# Substitutions in a minibinder against mouse interferon lambda-3

Target, mouse interferon lambda-3: DPVPRATRLPVEAKDCHIAQFKSLSPKELQAFKKAKGAIEKRLLEKDMRCSSHLISRAWDLKQLQVQERPKALQAEVALTLKVWENINDSALTTILGQPLHTLSHIHSQLQTCTQLQATAEPKPPSRRLSRWLHRLQEAQSKETPGCLEDSVTSNLFQLLLRDLKCVASGDQCV

Starting binder: GLTDEEILELYHKKYTKQHAVYREALRKLVPGGEAAVAAGLSPESLAGYSPEDLEEIARLKRKIEYYERWLEAIQALMQ

The two are predicted to dock like this:
């Protein structure tokens, strides 16, 4: 019998290198802090009325099986990227440059990690993962652009310092 | 450069300030503030407020809860 090709990873494919993001450099953290501060200042200057569709999450990614954590984080990063990339404010272009580059790199690695995991162990998603993905989709469809900016920006350091660190640590995140 | 701890301390301070703004707004609308709201949002207590005031009370409660969640999350990371 021929070996199923779906079980072999291409030799030239990028491996999942998310571990490089266990901790961000002080310079990267400064860039994110500047970006978050600038966006929040912009939002405070607007008279916004937001609904209750928040992306906050009390439970930790530790409560997902290890193989599901990259997908959970991927969705969170993807929403943050989409929202930040669509901010129509030229005053933010320079400040957002490095943060968007770093988030794009993290997202690219998470896409690779998720694809490798889906190929190796195809399973239906857990209820917890499904609810998380649905909550993110609902927030994206139901919140106004300004309120969505507020939500992803308020979540930034939970994403970077809790969720990313956990996914980058793999089995060691317990 | 900034460290994780420095960032968390900065946002803990910032969100504590925002939380206080919303708590003060609630106190101005409801004498006794959060304690009165927690103790007495029965239908009878609520009858003394206009529909607009009731909607604002609900909004302020959601904002207060919003910042409380983020502060709890920040505090957990600071440990």
């Amino acid at each position: 019998d021929p070996v199923p090709r779906a079980t072999r990873l291409p030799v030239e494919a990028k491996d999942c290198h998310i571990a490089q993001f266990k901790s961000l450099s002080p310079k990267e953290l400064q860039a994110f802090k500047k970006a978050k501060g600038a966006i929040e200042k912009r939002l405070l200057e607007k008279d916004m009325r937001c609904s209750s569709h928040l992306i906050s999450r009390a439970w930790d990614l530790k409560q997902l099986q290890v193989q599901e954590r990259p997908k959970a984080l991927q969705a969170e990063v993807a929403l943050t990227l989409k929202v930040w990339e669509n901010i129509n404010d030229s005053a933010l272009t320079t400040i957002l440059g490095q943060p968007l580059h770093t988030l794009s790199h993290i997202h690219s690695q998470l896409q690779t990690c998720t694809q490798l995991q889906a190929t190796a162990e195809p399973k239906p998603p857990s209820r917890r993962l499904s609810r998380w993905l649905h909550r993110l989709q609902e927030a994206q469809s139901k919140e106004t652009p300004g309120c969505l900016e507020d939500s992803v920006t308020s979540n930034l350091f939970q994403l970077l310092l809790r969720d990313l660190k956990c996914v980058a640590s793999g089995d060691q995140c317990v | 450069g900034l460290t994780d701890e420095e960032i968390l301390e900065l946002y803990h301070k910032k969100y504590t300030k925002q939380h206080a703004v919303y708590r003060e707004a609630l106190r101005k609308l409801v004498p006794g503030g959060e304690a009165a709201v927690a103790a007495g949002l029965s239908p009878e207590s609520l009858a003394g407020y206009s529909p607009e005031d009731l909607e604002e009370i609900a909004r302020l409660k959601r904002k207060i809860e919003y910042y409380e969640r983020w502060l709890e999350a920040i505090q957990a990371l600071m440990q």

All structures and binding outcomes here are computed predictions, not measurements.

Step 1. Problem: The starting binder is the first incumbent, the design to beat. What does Tyr15Trp, in its first helix, do to binding? Solution: The substitution is predicted to be harmless but no improvement, so Tyr15 stays. Tyrosine hydrogen-bonds to the target's Lys36 and Glu40. Tryptophan is bulkier and lacks the hydroxyl, but this variant cannot be placed reliably on the target, so contacts do not explain the tie.

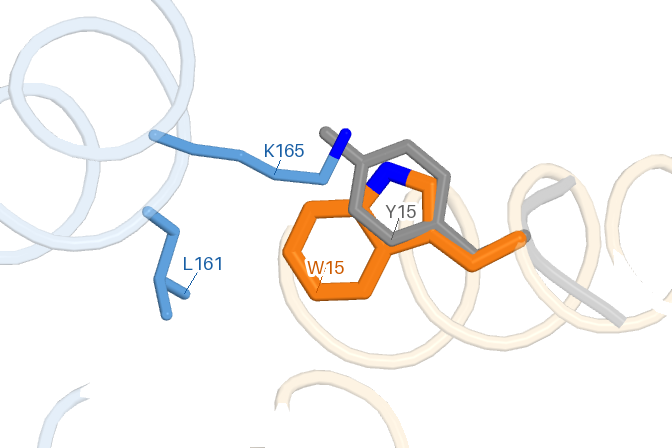
Tyr15Trp, with the old side chain in gray, the new one in orange, and target residues Leu161 and Lys165 in blue. Only one of the repeated predictions is pictured each time, with dashes for its possible hydrogen bonds; the text follows the consensus of the predictions, so the two can differ.

Step 2. Problem: How does Tyr11Asn, a turn earlier in that helix, fare? Solution: It is predicted to be harmful and is dropped. Tyr11 lies against the target's Lys33, Lys36 and Phe157 and hydrogen-bonds to the backbone of Lys33. A short, neutral asparagine may give up these contacts without offering anything in return, though the variant's placement is uncertain.

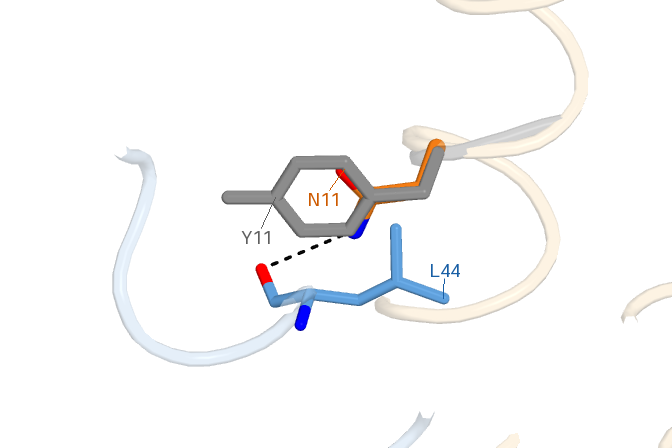
Tyr11Asn, shown with target residue Leu44.

Step 3. Problem: What follows from Leu77Glu, near the end of the fourth helix? Solution: The prediction is harmful, and the incumbent keeps Leu77. Leucine rests against the target's Gln158 and Arg162. Glutamate could in principle pair with that arginine, but no dependable arrangement emerges. The position may suit a nonpolar group that covers the carbon stems of these polar side chains.

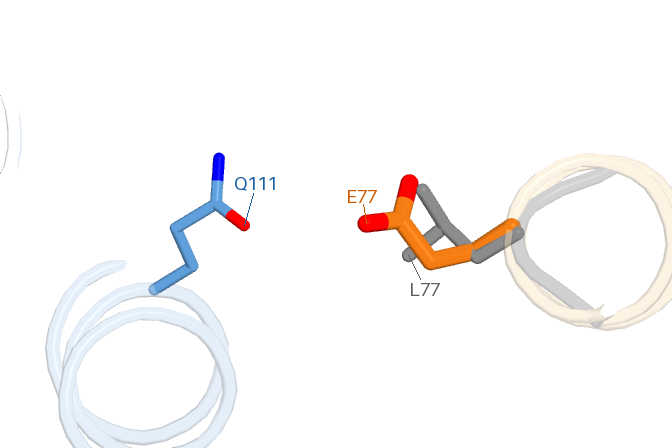
Leu77Glu, shown with target residue Gln111.

Step 4. Problem: Arg69Asp reverses a charge in the fourth helix. What is the effect? Solution: The reversal is predicted to be harmful, so Arg69 remains. The arginine only grazes the target's Leu54 and Ser56, and the aspartate variant has no trustworthy modelled position. Such light contacts do not account for the loss.

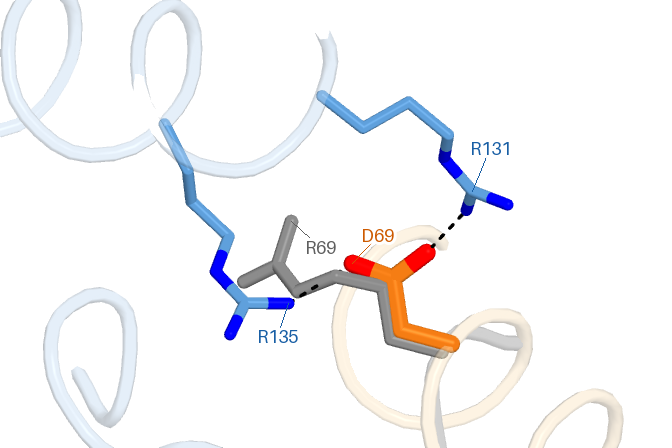
Arg69Asp, shown with target residues Arg131 and Arg135.

Step 5. Problem: What does Thr3Tyr do in the binder's opening loop? Solution: This substitution is predicted to be harmful and is set aside. Thr3 just brushes the target's Leu29, and where the tyrosine variant sits is unclear. Threonine often caps the start of a helix, so the cost might lie in the binder's own structure, but that is conjecture.

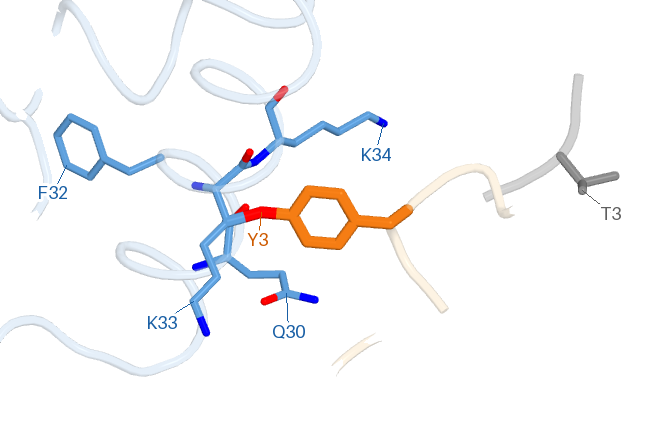
Thr3Tyr, shown with target residues Gln30, Phe32, Lys33 and Lys34.

Step 6. Problem: How does Arg59Glu, in the fourth helix, compare with the incumbent? Solution: Glutamate here is predicted to be harmful, and Arg59 is retained. The arginine has no consistent partner on the target, and the variant cannot be positioned with confidence. The contacts leave this result unexplained.

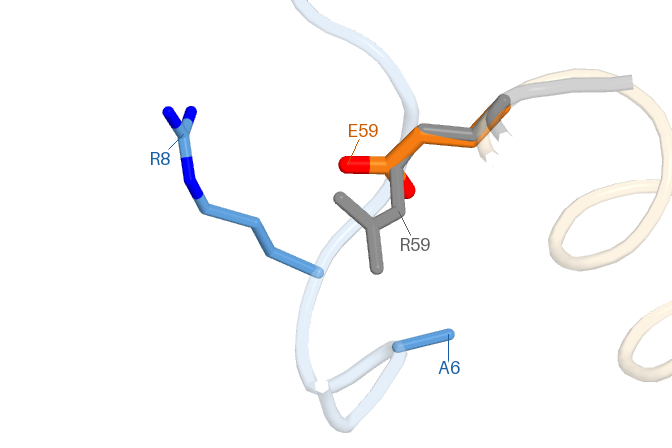
Arg59Glu, shown with target residues Ala6 and Arg8.

Step 7. Problem: Trp70Glu trades a large ring for an acid in the fourth helix. What happens? Solution: The trade is predicted to be helpful, and this variant becomes the incumbent. Tryptophan lay against the target's Ser154 and Asn155. Glutamate hydrogen-bonds to Ser154 and forms a salt bridge with the target's Lys36, gains that appear to outweigh the nearby negative charge of the target's Glu40. Elsewhere, the binder's Lys63 and Tyr66 engage the target's Leu44, and its Leu77 reaches the target's Phe157. The binder's Tyr15 and Tyr66 lose their respective hydrogen bonds to Lys36 and Ser154, the partners Glu70 now takes.

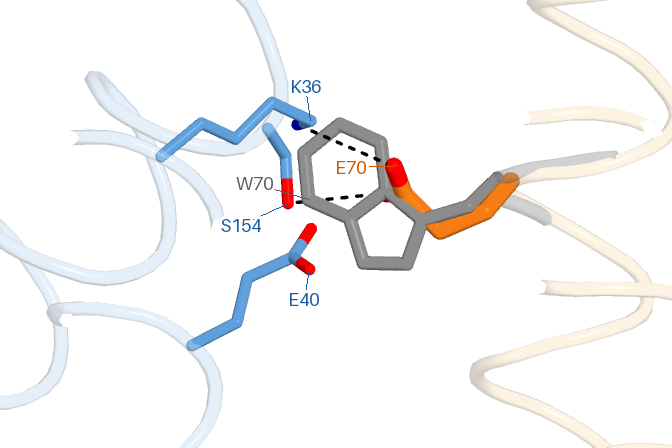
Trp70Glu, shown with target residues Lys36, Glu40 and Ser154.

Step 8. Problem: Ala73Ser adds a hydroxyl one turn further along. What does it do? Solution: It is predicted to be very helpful and is carried forward alongside Glu70. In the incumbent, Ala73 makes no lasting contact with the target, whereas serine hydrogen-bonds to the target's Gln158. The large gain plausibly comes from giving that amide a partner while adding little bulk. The binder's Arg59 loses a contact with the target's Asp47.

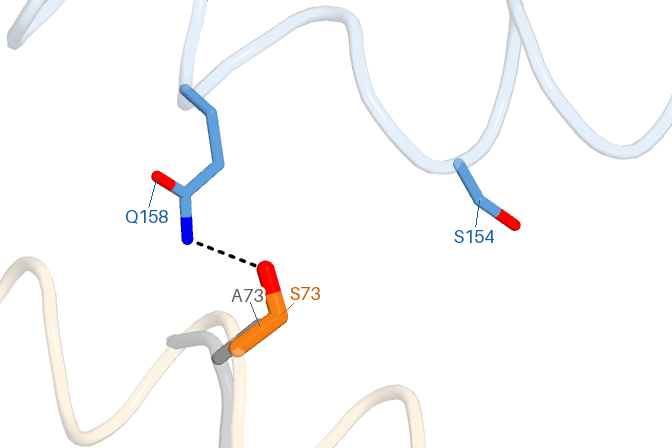
Ala73Ser, shown with target residues Ser154 and Gln158.

Step 9. Problem: What happens when Glu70Leu makes position 70 nonpolar? Solution: Leucine is predicted to be harmful, so Glu70 stays. It still touches the target's Ser154 but can form neither the hydrogen bond to that residue nor the salt bridge to the target's Lys36. The binder's Tyr15 regains its bond to Lys36, while its Lys63 and Tyr66 lose hydrogen bonds to the target. Polar pairing seems to matter more here than relief from the like charge of the target's Glu40.

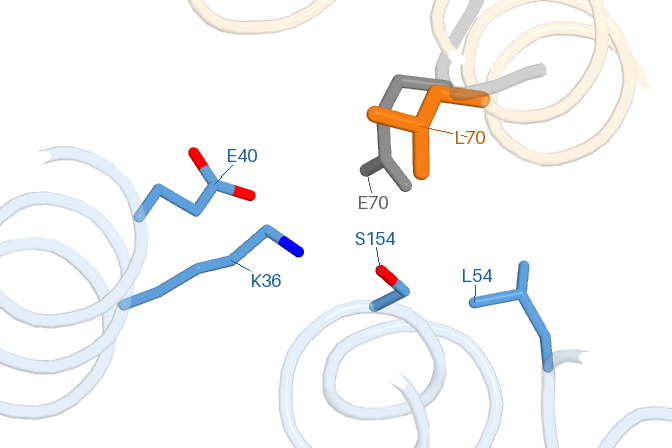
Glu70Leu, shown with target residues Lys36, Glu40, Leu54 and Ser154.

Step 10. Problem: How does Tyr11Thr, in the first helix, fare? Solution: The substitution is predicted to be very harmful and is not kept. Threonine is probably too short to reproduce tyrosine's contacts with the target's Lys33, Lys36 and Phe157, and it has no charge to attract the lysines instead. Its branched side chain also suits helices poorly. Both reasons are inferences, since the variant's placement is unreliable.

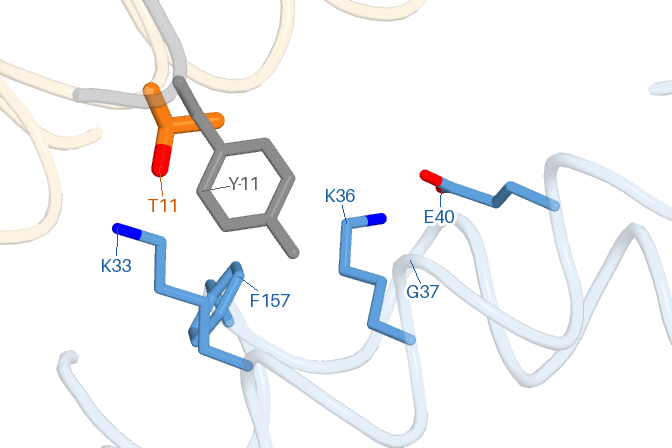
Tyr11Thr, shown with target residues Lys33, Lys36, Gly37, Glu40 and Phe157.

Step 11. Problem: What does Leu2Gln change in the opening loop? Solution: It is predicted to be harmless, leaving binding about level, and the incumbent stands. Leucine sits against the target's Leu29 and Gln30, while glutamine only skims those two, Pro26 and Lys33. The binder's Arg69 also shifts from the target's His53 to Ser52 and Ser154. Either the leucine's packing contributes little or changes elsewhere offset its loss.

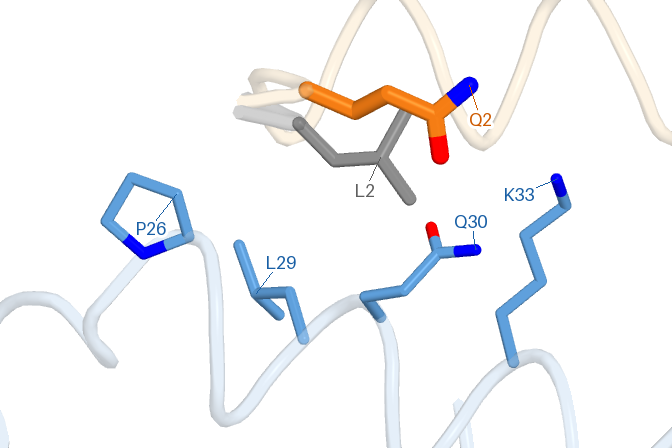
Leu2Gln, shown with target residues Pro26, Leu29, Gln30 and Lys33.

Step 12. Problem: Asp4Glu lengthens an acid at the start of the first helix. What is the effect? Solution: The longer side chain is predicted to be helpful and joins the incumbent. Both acids touch the target's Leu161 and form a salt bridge with its Lys165, so the visible differences lie elsewhere. The binder's backbone gains hydrogen bonds from Gly1 to the target's Gln30 and from Leu2 to the backbone of the target's Pro26, and the binder's Leu77 now meets Leu161. The extra reach may preserve the salt bridge while letting the opening loop settle against the target.

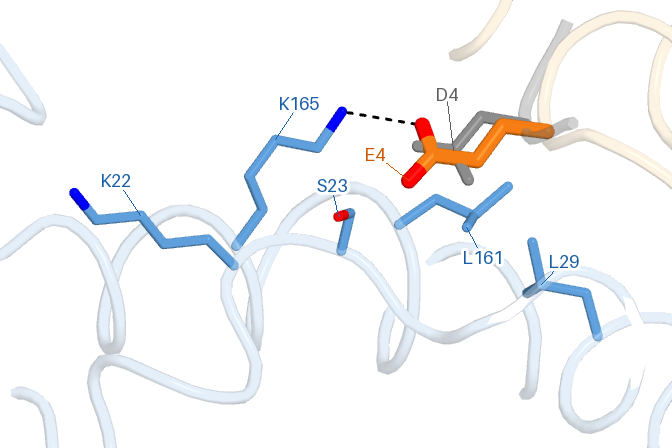
Asp4Glu, shown with target residues Lys22, Ser23, Leu29, Leu161 and Lys165.

Step 13. Problem: What comes of Arg69Leu in the fourth helix? Solution: This one is predicted to be very harmful, and Arg69 is retained. In the incumbent, arginine both leans on the target's His53 and hydrogen-bonds to it. Leucine touches His53 and neighboring Leu54 but cannot make that bond. Further away, the binder's Gly1, Ile7 and Tyr11 lose contacts with the target's Gln30 or Lys33, although its Tyr15, Arg59 and Arg62 gain polar ones. Arginine may therefore help set how the whole binder sits.

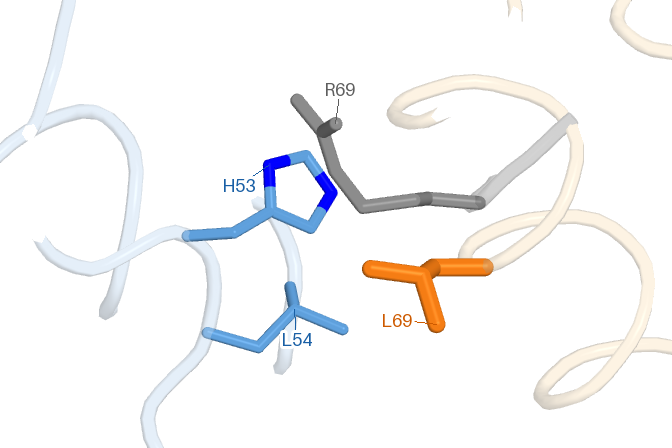
Arg69Leu, shown with target residues His53 and Leu54.

Step 14. Problem: With Glu4 and Ser73 now present, how does Glu70Trp fare? Solution: Restoring tryptophan is predicted to be harmful, so glutamate remains. The ring lies across the target's Glu40, Leu43 and Leu44 and hydrogen-bonds to its Asp150. However, glutamate's links to the target's Lys36 and Ser154 disappear, as does the salt bridge from the binder's Lys14 to Glu40. As with leucine, nonpolar contact seems a poor replacement for those pairings.

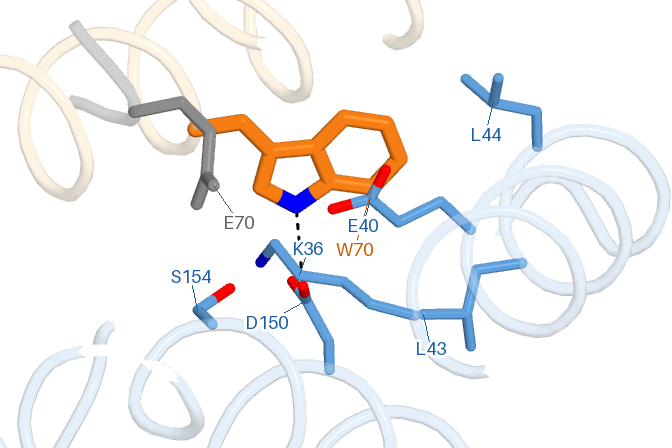
Glu70Trp, shown with target residues Lys36, Glu40, Leu43, Leu44, Asp150 and Ser154.

Step 15. Problem: What does Tyr11Asp do in the first helix? Solution: It is predicted to be slightly helpful and is kept. Aspartate gives up tyrosine's packing and backbone hydrogen bond for a salt bridge with the target's Lys33. The binder's Tyr67 also gains contact with the target's Leu44, while its Lys14 comes near the like charge of Lys33. Neutral asparagine and threonine did badly in earlier incumbents, which suggests that the negative charge is what pays for losing the ring.

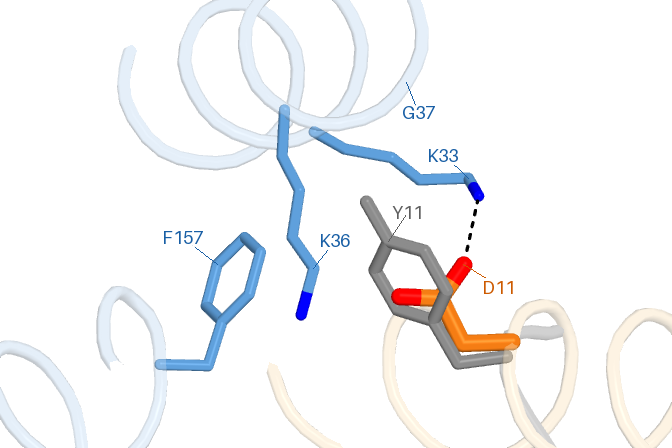
Tyr11Asp, shown with target residues Lys33, Lys36, Gly37 and Phe157.

The best design of the series carries Asp4Glu, Tyr11Asp, Trp70Glu and Ala73Ser. It is predicted to bind far better than the start, with a confidently modelled interface.

Final binder: GLTEEEILELDHKKYTKQHAVYREALRKLVPGGEAAVAAGLSPESLAGYSPEDLEEIARLKRKIEYYERELESIQALMQ

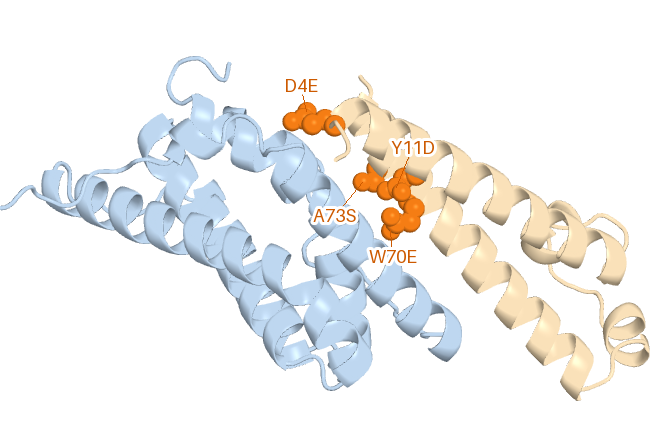
The final complex, with the target in pale blue, the binder in pale orange, and side chains that differ from the start as orange spheres.

Along the binder's first helix, the predictions favor acids facing the target's lysines: glutamate at position 4 for Lys165 and, narrowly over tyrosine, aspartate at 11 for Lys33. Between them, the binder's Ile7 and Leu8, which were not varied, cover the target's nonpolar Leu29, Phe157 and Leu161.

Along the fourth helix, they favor arginine at 69 for the target's His53 and Asp150, glutamate at 70 for its Lys36 and Ser154, and leucine at 77 against its Phe157, Gln158 and Leu161. A small hydroxyl at 73, paired with the target's Gln158, brings the largest predicted gain.

The predictions argue against short neutral side chains at binder position 11, leucine or tryptophan at 70, aspartate or leucine at 69, glutamate at 59 or 77, and tyrosine at 3. Overall, they favor well-matched charges and hydrogen bonds around the existing nonpolar contacts over added bulk.